# Fitting a minibinder to a staphylococcal AMP-binding enzyme

The target, an AMP-binding enzyme from Staphylococcus (possibly a single domain of it): MTVTLRERDDAGIGQLFVKSPMTFSGYLGEASVNEWIATGDYARIENDVLYLKGRVQDRLIIGGKNVYPAVIEQHLKQRPEIVDVVIVRLPHDKLGELAIALYTGPEQLDIQAVRHWLSSRVSRYEIPSKFIYVATLPYTESGKVSRKMAQTCYERGDYQ

The starting 63-residue minibinder: MSDSDDSISLRVLRLFDEGMRRLQREGYQFTEREYVDDLEEVIDARRDGGDPEEVFRRILRRR

Folding the sequences together gives this model.
Amino acid sequence: MTVTLRERDDAGIGQLFVKSPMTFSGYLGEASVNEWIATGDYARIENDVLYLKGRVQDRLIIGGKNVYPAVIEQHLKQRPEIVDVVIVRLPHDKLGELAIALYTGPEQLDIQAVRHWLSSRVSRYEIPSKFIYVATLPYTESGKVSRKMAQTCYERGDYQ
Amino acid sequence: MSDSDDSISLRVLRLFDEGMRRLQREGYQFTEREYVDDLEEVIDARRDGGDPEEVFRRILRRR
């Protein structure tokens, strides 16, 4: 099996494709038709390690820059006062999209302190434009926050 | 790496592919869709709080 990244950006992040020497059934007797398989992931590869950046459909474009919600969430979860966090998107006429952070915890954050802390860890485009304190977030069966459900709840006004 | 990093060794993906190829040599037939679905389950294990290597071994055992 081999892997490649397609349409890589300046940070070396691209769409993950894999190629297997396996033959697949369902083709007209031809054993070797499909070579490269799209996984639907954004990734970077370094030293034989695949660093997943998120699903292709989850990527934001903010001010012409790629923003990966999972990367922002990973940083924010290092804060002891945040229990769970999820980034949802909001359309914006000039920037394309905005990143909105929905978070749970024992109390509301000091938003200015959190933004300052983030500014040394992520790019300006990756700092959420708004932080919304919520009582609960929707969870998958594995106990992870569901971005898809959180996005739906946000769009219908559940976190206003 | 932190516990929130979604990283996976390419060695794990290669071992998955080798296991699937072994099953094919033993007479199992796979569509491309079936291969992709199983591969994505291994890749997604970190997102779902699982261990990609445990997921890959489970997939191979169920065959």
């Amino acid at each position: 099996m081999t892997v490649t990244l397609r349409e890589r950006d300046d940070a070396g992040i691209g769409q993950l494709f894999v190629k297997s020497p396996m033959t697949f059934s369902g083709y007209l007797g031809e054993a070797s038709v499909n070579e490269w398989i799209a996984t639907g992931d954004y990734a970077r590869i370094e030293n034989d390690v695949l660093y997943l950046k998120g699903r292709v459909q989850d990527r934001l474009i903010i001010g012409g820059k790629n923003v990966y919600p999972a990367v922002i969430e990973q940083h924010l979860k290092q804060r002891p006062e945040i229990v769970d966090v999820v980034i949802v998107r909001l359309p914006h006429d000039k920037l394309g999209e905005l990143a909105i952070a929905l978070y749970t915890g024992p109390e509301q954050l000091d938003i200015q302190a959190v933004r300052h802390w983030l500014s040394s860890r992520v790019s300006r485009y990756e700092i959420p434009s708004k932080f919304i304190y919520v009582a609960t977030l929707p969870y998958t069966e594995s106990g992870k926050v569901s971005r898809k459900m959180a996005q739906t709840c946000y769009e219908r006004g559940d976190y206003q | 790496m932190s516990d929130s990093d979604d990283s996976i060794s390419l060695r794990v993906l290669r071992l998955f592919d080798e296991g699937m190829r072994r099953l094919q040599r033993e007479g199992y037939q796979f569509t491309e869709r079936e291969y992709v679905d199983d591969l994505e389950e291994v890749i997604d294990a970190r997102r779902d709080g699982g261990d990609p290597e445990e997921v890959f071994r489970r997939i191979l055992r169920r065959r």

The site combined an exposed strand edge (target Leu50 to Leu52), a largely nonpolar patch (target Met1, Met22, Phe24 and Ile37) and a charged corner (target Asp41 and Arg55). The starting binder paired a short strand with that edge and laid two helices, joined by a loop, across the rest. All complexes here were modeled, so their contacts and binding outcomes are predictions rather than measurements.

Each step applied mutations to the running best and was compared with it. Residues belong to the binder unless marked as the target's.

## The helical face

Step 1, D5E+D17P, was strongly disfavored by the calculation. Asp17, in the first helix, had packed against target Met1 and hydrogen-bonded to target Ser20. The binder now sat differently, with Pro17 only grazing target Thr39, Asp41, Leu52 and Arg55, and Glu5, in the opening loop, against target Tyr27. Proline cannot reproduce the side-chain bond and tends to disrupt helices, making it the likelier cause.

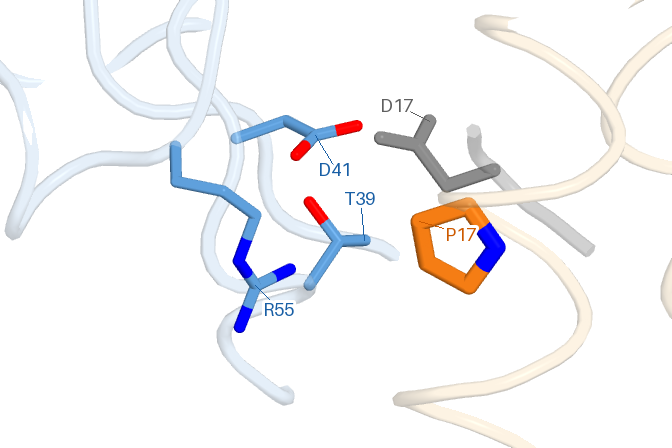
D17P near target Thr39, Asp41 and Arg55, with the old binder laid onto the new pose, the old side chain gray, the new one orange and target residues blue. In every panel, a dashed line is a polar contact in that particular model; some don't hold up in repeat predictions, and the text doesn't count them.

With I8W+I43H in step 2, predicted affinity was far lower. Ile8 had tied the strand to target Leu50 through backbone bonding and packing, whereas Trp8 found no stable contact. In the second helix, Ile43 had rested on target Leu52, but His43 met target Met1 and Phe24 in a shifted pose. A bulky ring and a polar one probably suited these leucine surfaces poorly.

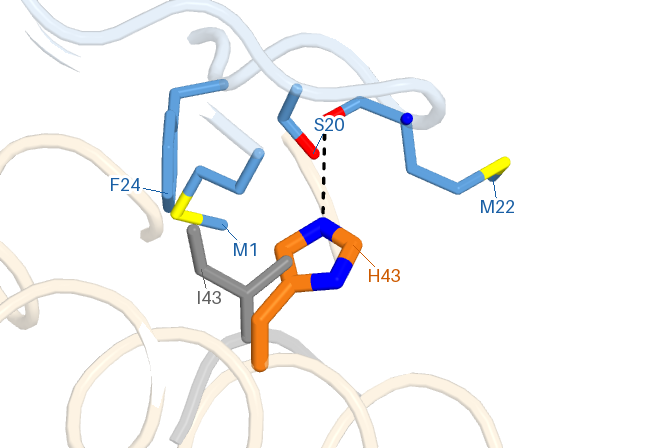
I43H with target Met1, Ser20, Met22 and Phe24, the old binder laid onto the new pose.

Step 3, D5T+Q24D+Y35R, was predicted to diminish binding sharply, and no reliable placement emerged. Gln24, in the first helix, had touched target Met22 and bonded to the backbone of target Thr23. Tyr35, in the second, had covered target Ser20, Met22, Phe24 and Ile37. Putting charges on this greasy patch may have been costly, though the mutations cannot be separated.

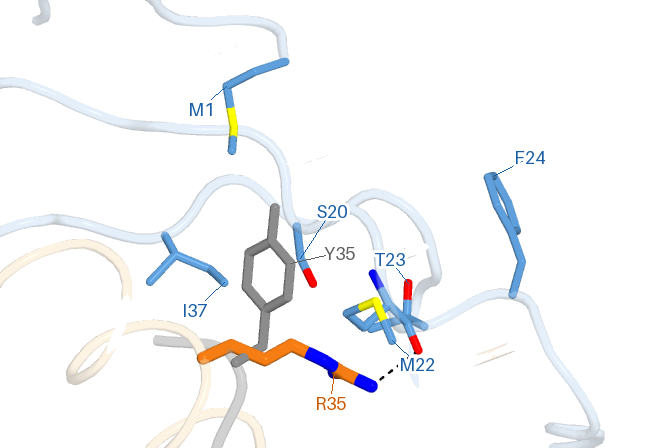
Y35R with target Met1, Ser20, Met22, Thr23, Phe24 and Ile37.

The calculation disfavored step 4, M1P+R21A. Neither residue at the binder's N-terminus held the target steadily. Arg21, in the first helix, had lain across target Pro21 and Met22, while Ala21 reached only the methionine, suggesting that side-chain length was useful here.

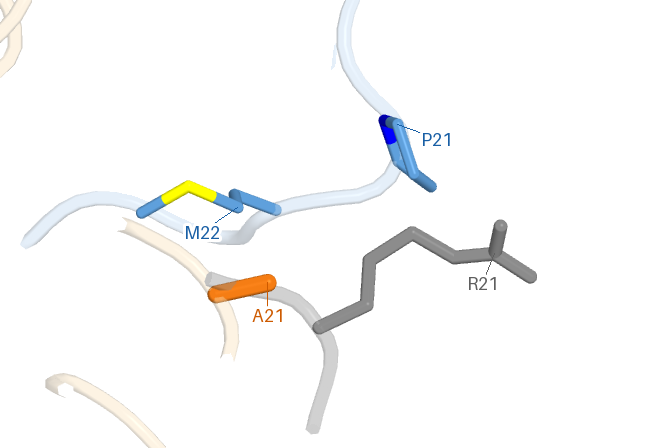
R21A beside target Pro21 and Met22.

Q24R+L39Q, in step 5, gave much lower predicted affinity and left the binder's position uncertain. Besides replacing Gln24 with a charged residue, it removed Leu39, which had packed from the second helix onto target Met1 and Val18. A polar amide would plausibly be a poor partner for those hydrocarbon-rich side chains.

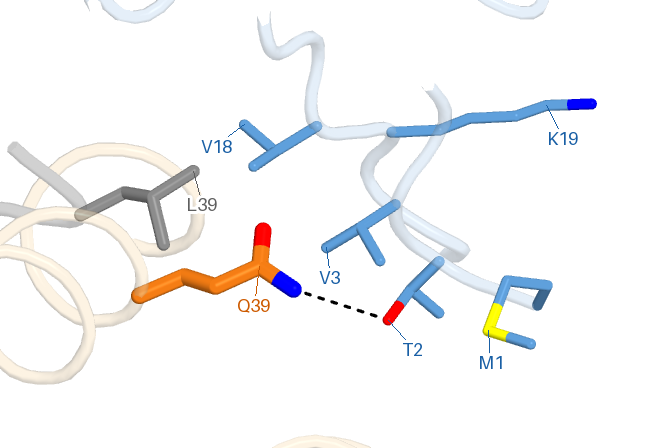
L39Q with target Met1, Thr2, Val3, Val18 and Lys19.

Step 6, E32D+Y35F, was heavily disfavored by the calculation, again without a dependable pose. Glu32, early in the second helix, had packed on target Phe24 and Ile37 alongside Tyr35. The pair removed just a methylene and a hydroxyl, so reach or fit may have been delicate here, although the contacts did not show which loss mattered.

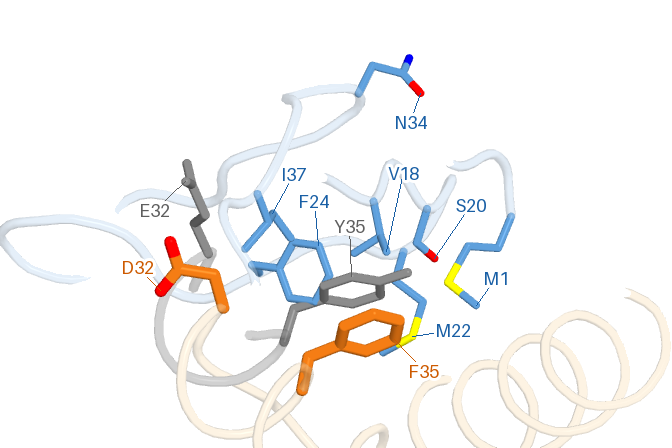
Y35F and E32D with target Met1, Val18, Ser20, Met22, Phe24, Asn34 and Ile37.

## The second helix and the strand

In step 7, R21Y+E40Q left predicted affinity about the same. Tyr21 kept arginine's packing on target Pro21 and Met22, consistent with a need for size rather than charge. Glu40, in the second helix, had only brushed the target, whereas Gln40 bonded to the backbone of target Thr39 and leaned on target Arg55. These contacts brought no net gain, and the starting design remained the running best.

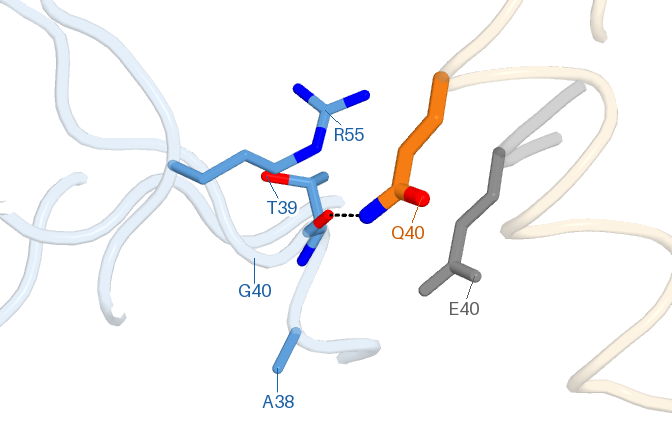
E40Q with target Ala38, Thr39, Gly40 and Arg55.

The calculation was indifferent to step 8, D6G+S7E+V36L, which was not kept. Gly6 retained the backbone bond to target Leu52 but lost aspartate's packing. On the strand, Glu7 touched target Val49 as well as Tyr51. In the second helix, Leu36 extended valine's contact with target Ile37 to target Ala38 and Thr39. Backbone pairing probably made positions 6 and 7 fairly forgiving.

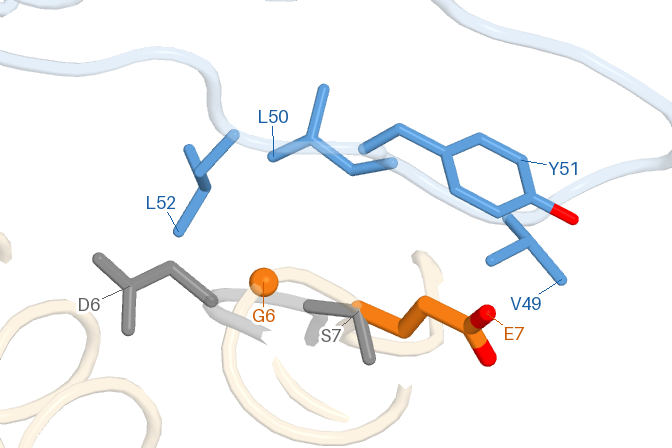
D6G and S7E along target Val49, Leu50, Tyr51 and Leu52.

Step 9, D5Q+E40H, was predicted to boost binding and became the running best. Gln5 had no lasting contact, and Asp5 had scarcely had one. His40, unlike the loosely placed glutamate, hydrogen-bonded to the target's Thr39 backbone, Asp41 and Arg55, and packed on that arginine. Asp44 also gained a salt bridge to target Arg55. Histidine can both donate and accept hydrogen bonds, which may have suited this mixed-charge corner, though its effect was not isolated.

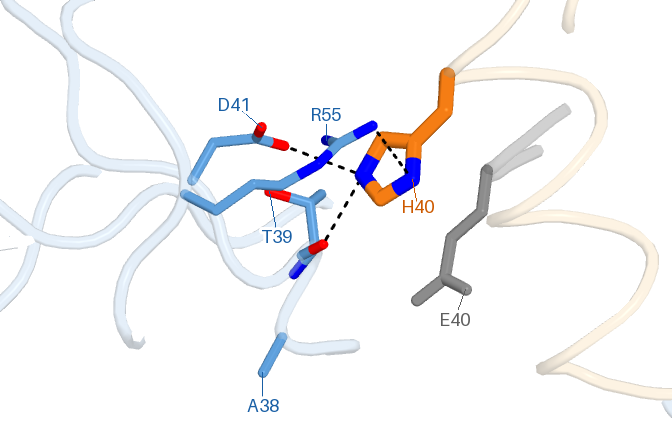
E40H with target Ala38, Thr39, Asp41 and Arg55.

Predicted affinity was essentially unchanged by D6G+S7E+E32K in step 10, so these mutations were dropped. Gly6 made the backbone bond to target Leu52, which Asp6 had lacked in this running best, and Glu7 again reached target Val49. Lys32 kept the packing on target Phe24 and Ile37, exchanging a hydrogen bond to target Ser32 for a salt bridge with target Glu35. A long side chain of either charge seemed able to fit.

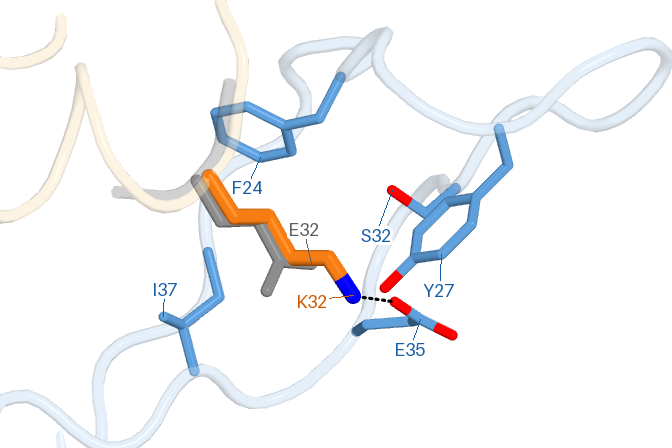
E32K with target Phe24, Tyr27, Ser32, Glu35 and Ile37.

## The first helix and its neighbors

Step 11, S7K+D17W+Y35W, was predicted to diminish binding greatly and yielded no trustworthy complex. Ser7 had touched target Tyr51, Asp17 had bonded to target Ser20, and Tyr35 had packed on target Met1, Met22 and Phe24. Two tryptophans so close together may have overcrowded the patch.

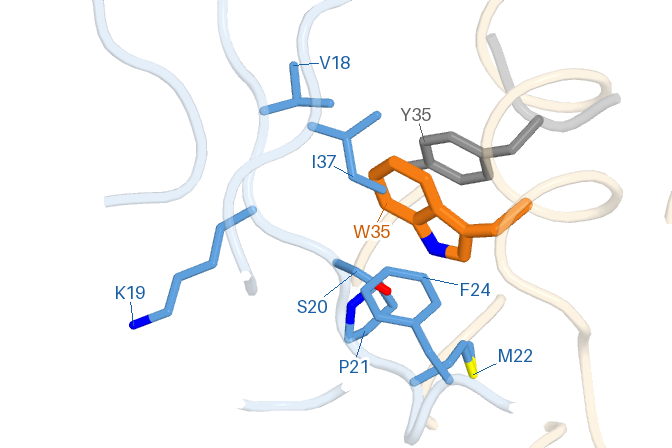
Y35W with target Val18, Lys19, Ser20, Pro21, Met22, Phe24 and Ile37.

The calculation strongly disfavored D17M+R21M+T31V in step 12. Met17 packed on target Thr2 and Val18 in place of aspartate's contacts with target Met1 and Ser20. Met21 kept only target Pro21, and Val31, in the connecting loop, stayed peripheral. Phe30 also lost a hydrogen bond to target Ser25. As with proline and tryptophan, position 17 no longer offered a small polar group, which may have mattered more than new nonpolar contact.

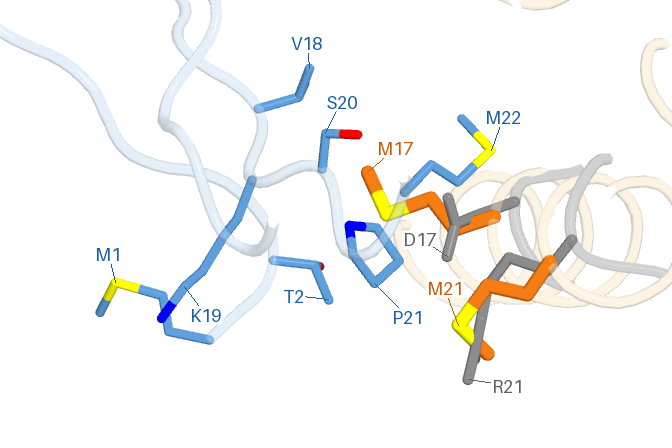
D17M and R21M with target Met1, Thr2 and Val18 through Met22.

Predicted affinity was higher after step 13, L10I+V36L+H40R, which became the running best. At the start of the first helix, Ile10 kept leucine's contacts with target Val3 and Asp48 and added target Ile45 and Leu50. Leu36 packed on target Ile37, where valine had most recently touched target Thr39. Arg40 kept the bond to the target Thr39 backbone and formed a salt bridge with target Asp41.

There were costs: Arg40 lay against the like-charged target Arg55, and the salt bridges from Asp44 to target Arg55 and from Asp48 to target Lys144 disappeared. Fuller packing at position 10 and the new charge pair may have outweighed these, but no mutation can be credited alone.

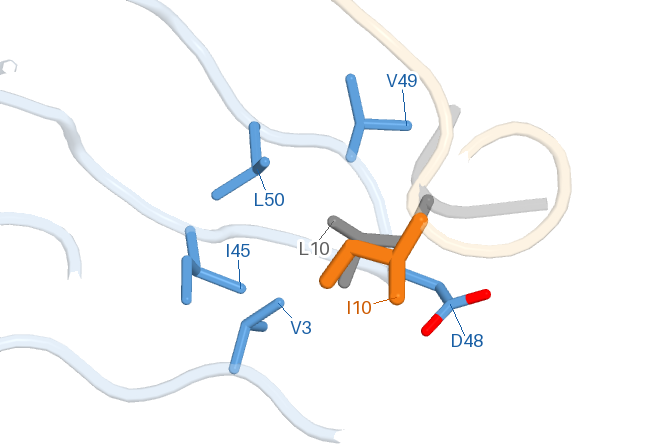
L10I with target Val3, Ile45, Asp48, Val49 and Leu50.

Step 14, R14G+T31A, gave far lower predicted affinity. Arg14 had formed a salt bridge with target Asp48, and Gly14 made no steady contact. Ala31, like threonine, only skimmed target Phe24 and Ser25. Losing the bridge while putting a flexible glycine into the first helix was the more probable explanation.

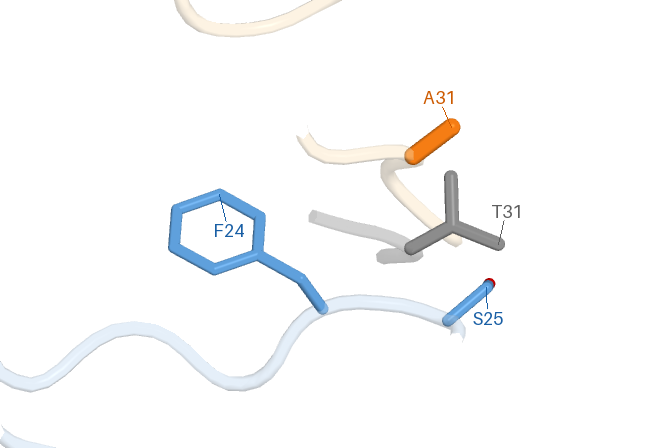
T31A beside target Phe24 and Ser25.

## The loops and flanking helix positions

Q24F+F30L, in step 15, was predicted to make little difference to binding and was not retained. The binder's new Phe24 lost glutamine's hydrogen bond but packed on target Met22, Thr23 and Phe24. In the connecting loop, Leu30 touched target Met22 and Phe24 but lacked Phe30's backbone bonds to target Ser25. Extra packing, together with new bonds from Glu32 to the backbone of target Ser32 and Val33, may have offset the losses.

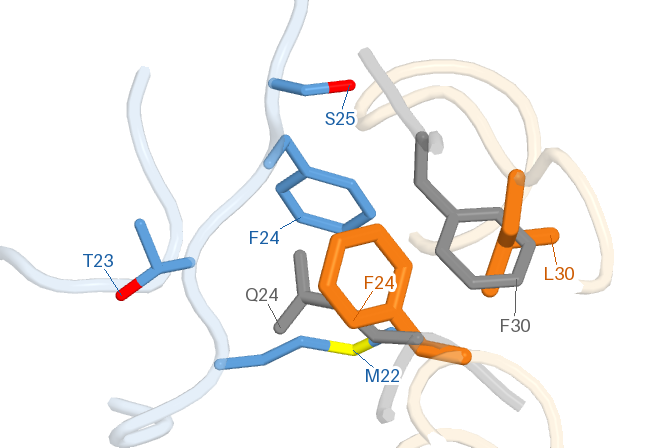
Q24F and F30L with target Met22, Thr23, Phe24 and Ser25.

Step 16, Q5P+D6G+D38N, was disfavored by the calculation. Gln5 had by now settled on target Tyr51, whereas Pro5 made a backbone bond to target Gln74. Gly6 lost both the backbone bond and the packing on target Leu52, and position 38 stayed clear of the target. Because glycine had made that bond in earlier steps, the neighboring proline may have redirected the loop.

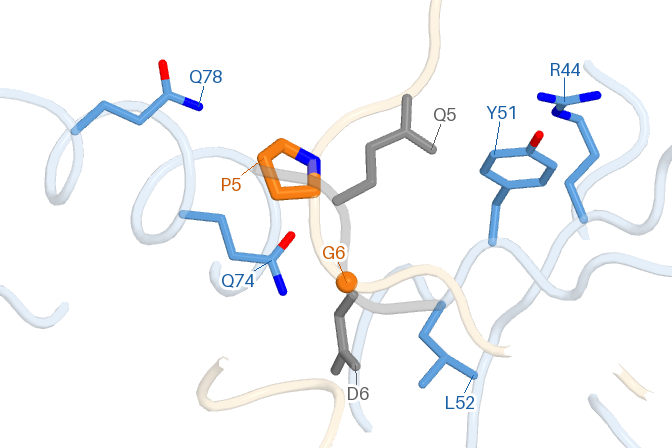
D6G and Q5P with target Arg44, Tyr51, Leu52, Gln74 and Gln78.

Step 17, Q24W+F30V+G49Y, was predicted to diminish binding substantially. Trp24 and Val30 still touched target Met22, but the hydrogen bonds to target Thr23 and Ser25 were gone, without the broader packing of step 15 to compensate. Tyr49 found no stable partner where the loop residue Gly49 had grazed target Lys144, and may also have strained that loop.

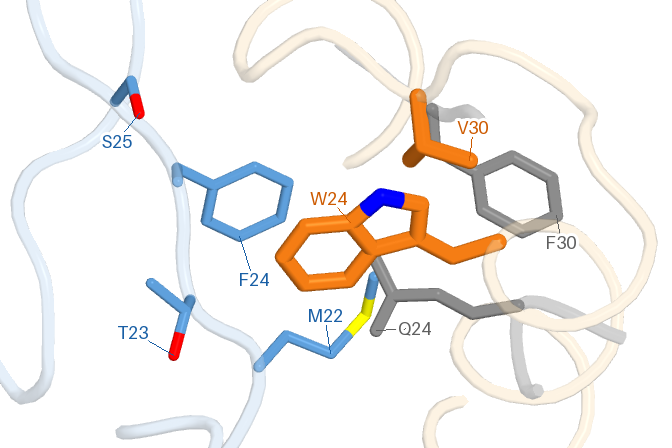
F30V and Q24W with target Met22, Thr23, Phe24 and Ser25.

With D6G+E32K+R46S in step 18, predicted affinity was lower. Gly6 kept its backbone bond to target Leu52 but lost the packing, and Gln5 left target Tyr51. Lys32 kept its packing and again paired with target Glu35, while position 46, in the second helix, held no target contact before or after. D6G and E32K had been tolerated in step 10, so R46S, the absence of S7E or the changed background could have been responsible. The contacts did not settle it.

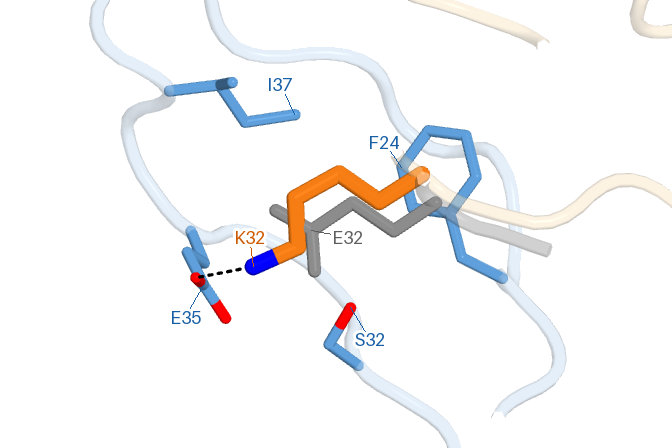
E32K with target Phe24, Ser32, Glu35 and Ile37.

## The complete interface

The best design overall came from step 13 and carried D5Q+L10I+V36L+E40R relative to the start. Its predicted affinity was far higher than the starting design's, and its interface was modeled with confidence.

Its sequence: MSDSQDSISIRVLRLFDEGMRRLQREGYQFTEREYLDDLREVIDARRDGGDPEEVFRRILRRR

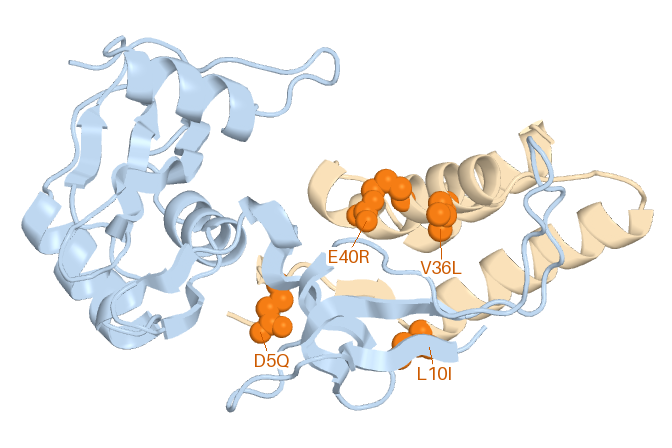
The whole final complex, with the target pale blue, the binder pale orange and side chains that differ from the start as orange spheres.

Although mutations were always tested in groups, the predictions favored a consistent pattern. Along the target's strand edge, they favored backbone pairing through positions 6 and 8, with aliphatic Ile8, Ile10 and Ile43 against target Leu50, Leu52 and their neighbors, and Arg14 opposite target Asp48. Positions 6 and 7 showed some tolerance.

On the nonpolar patch, they favored keeping Tyr35 and Leu39, with small, polar Asp17 beside target Ser20 and a large side chain, arginine or tyrosine, at 21. Position 32 appeared to need length, and 36 accepted valine or leucine. Gln24 and Phe30 supplied both packing and hydrogen bonds, with Phe24 plus Leu30 a comparable alternative. At position 40, the favored designs carried histidine or arginine, able to bond to both target Asp41 and the target Thr39 backbone.

The predictions argued against combinations that replaced Asp17 or Tyr35, put proline or glycine in the first helix, set tryptophan in the interface, or introduced charge at 24 or polar side chains at 39 and 43.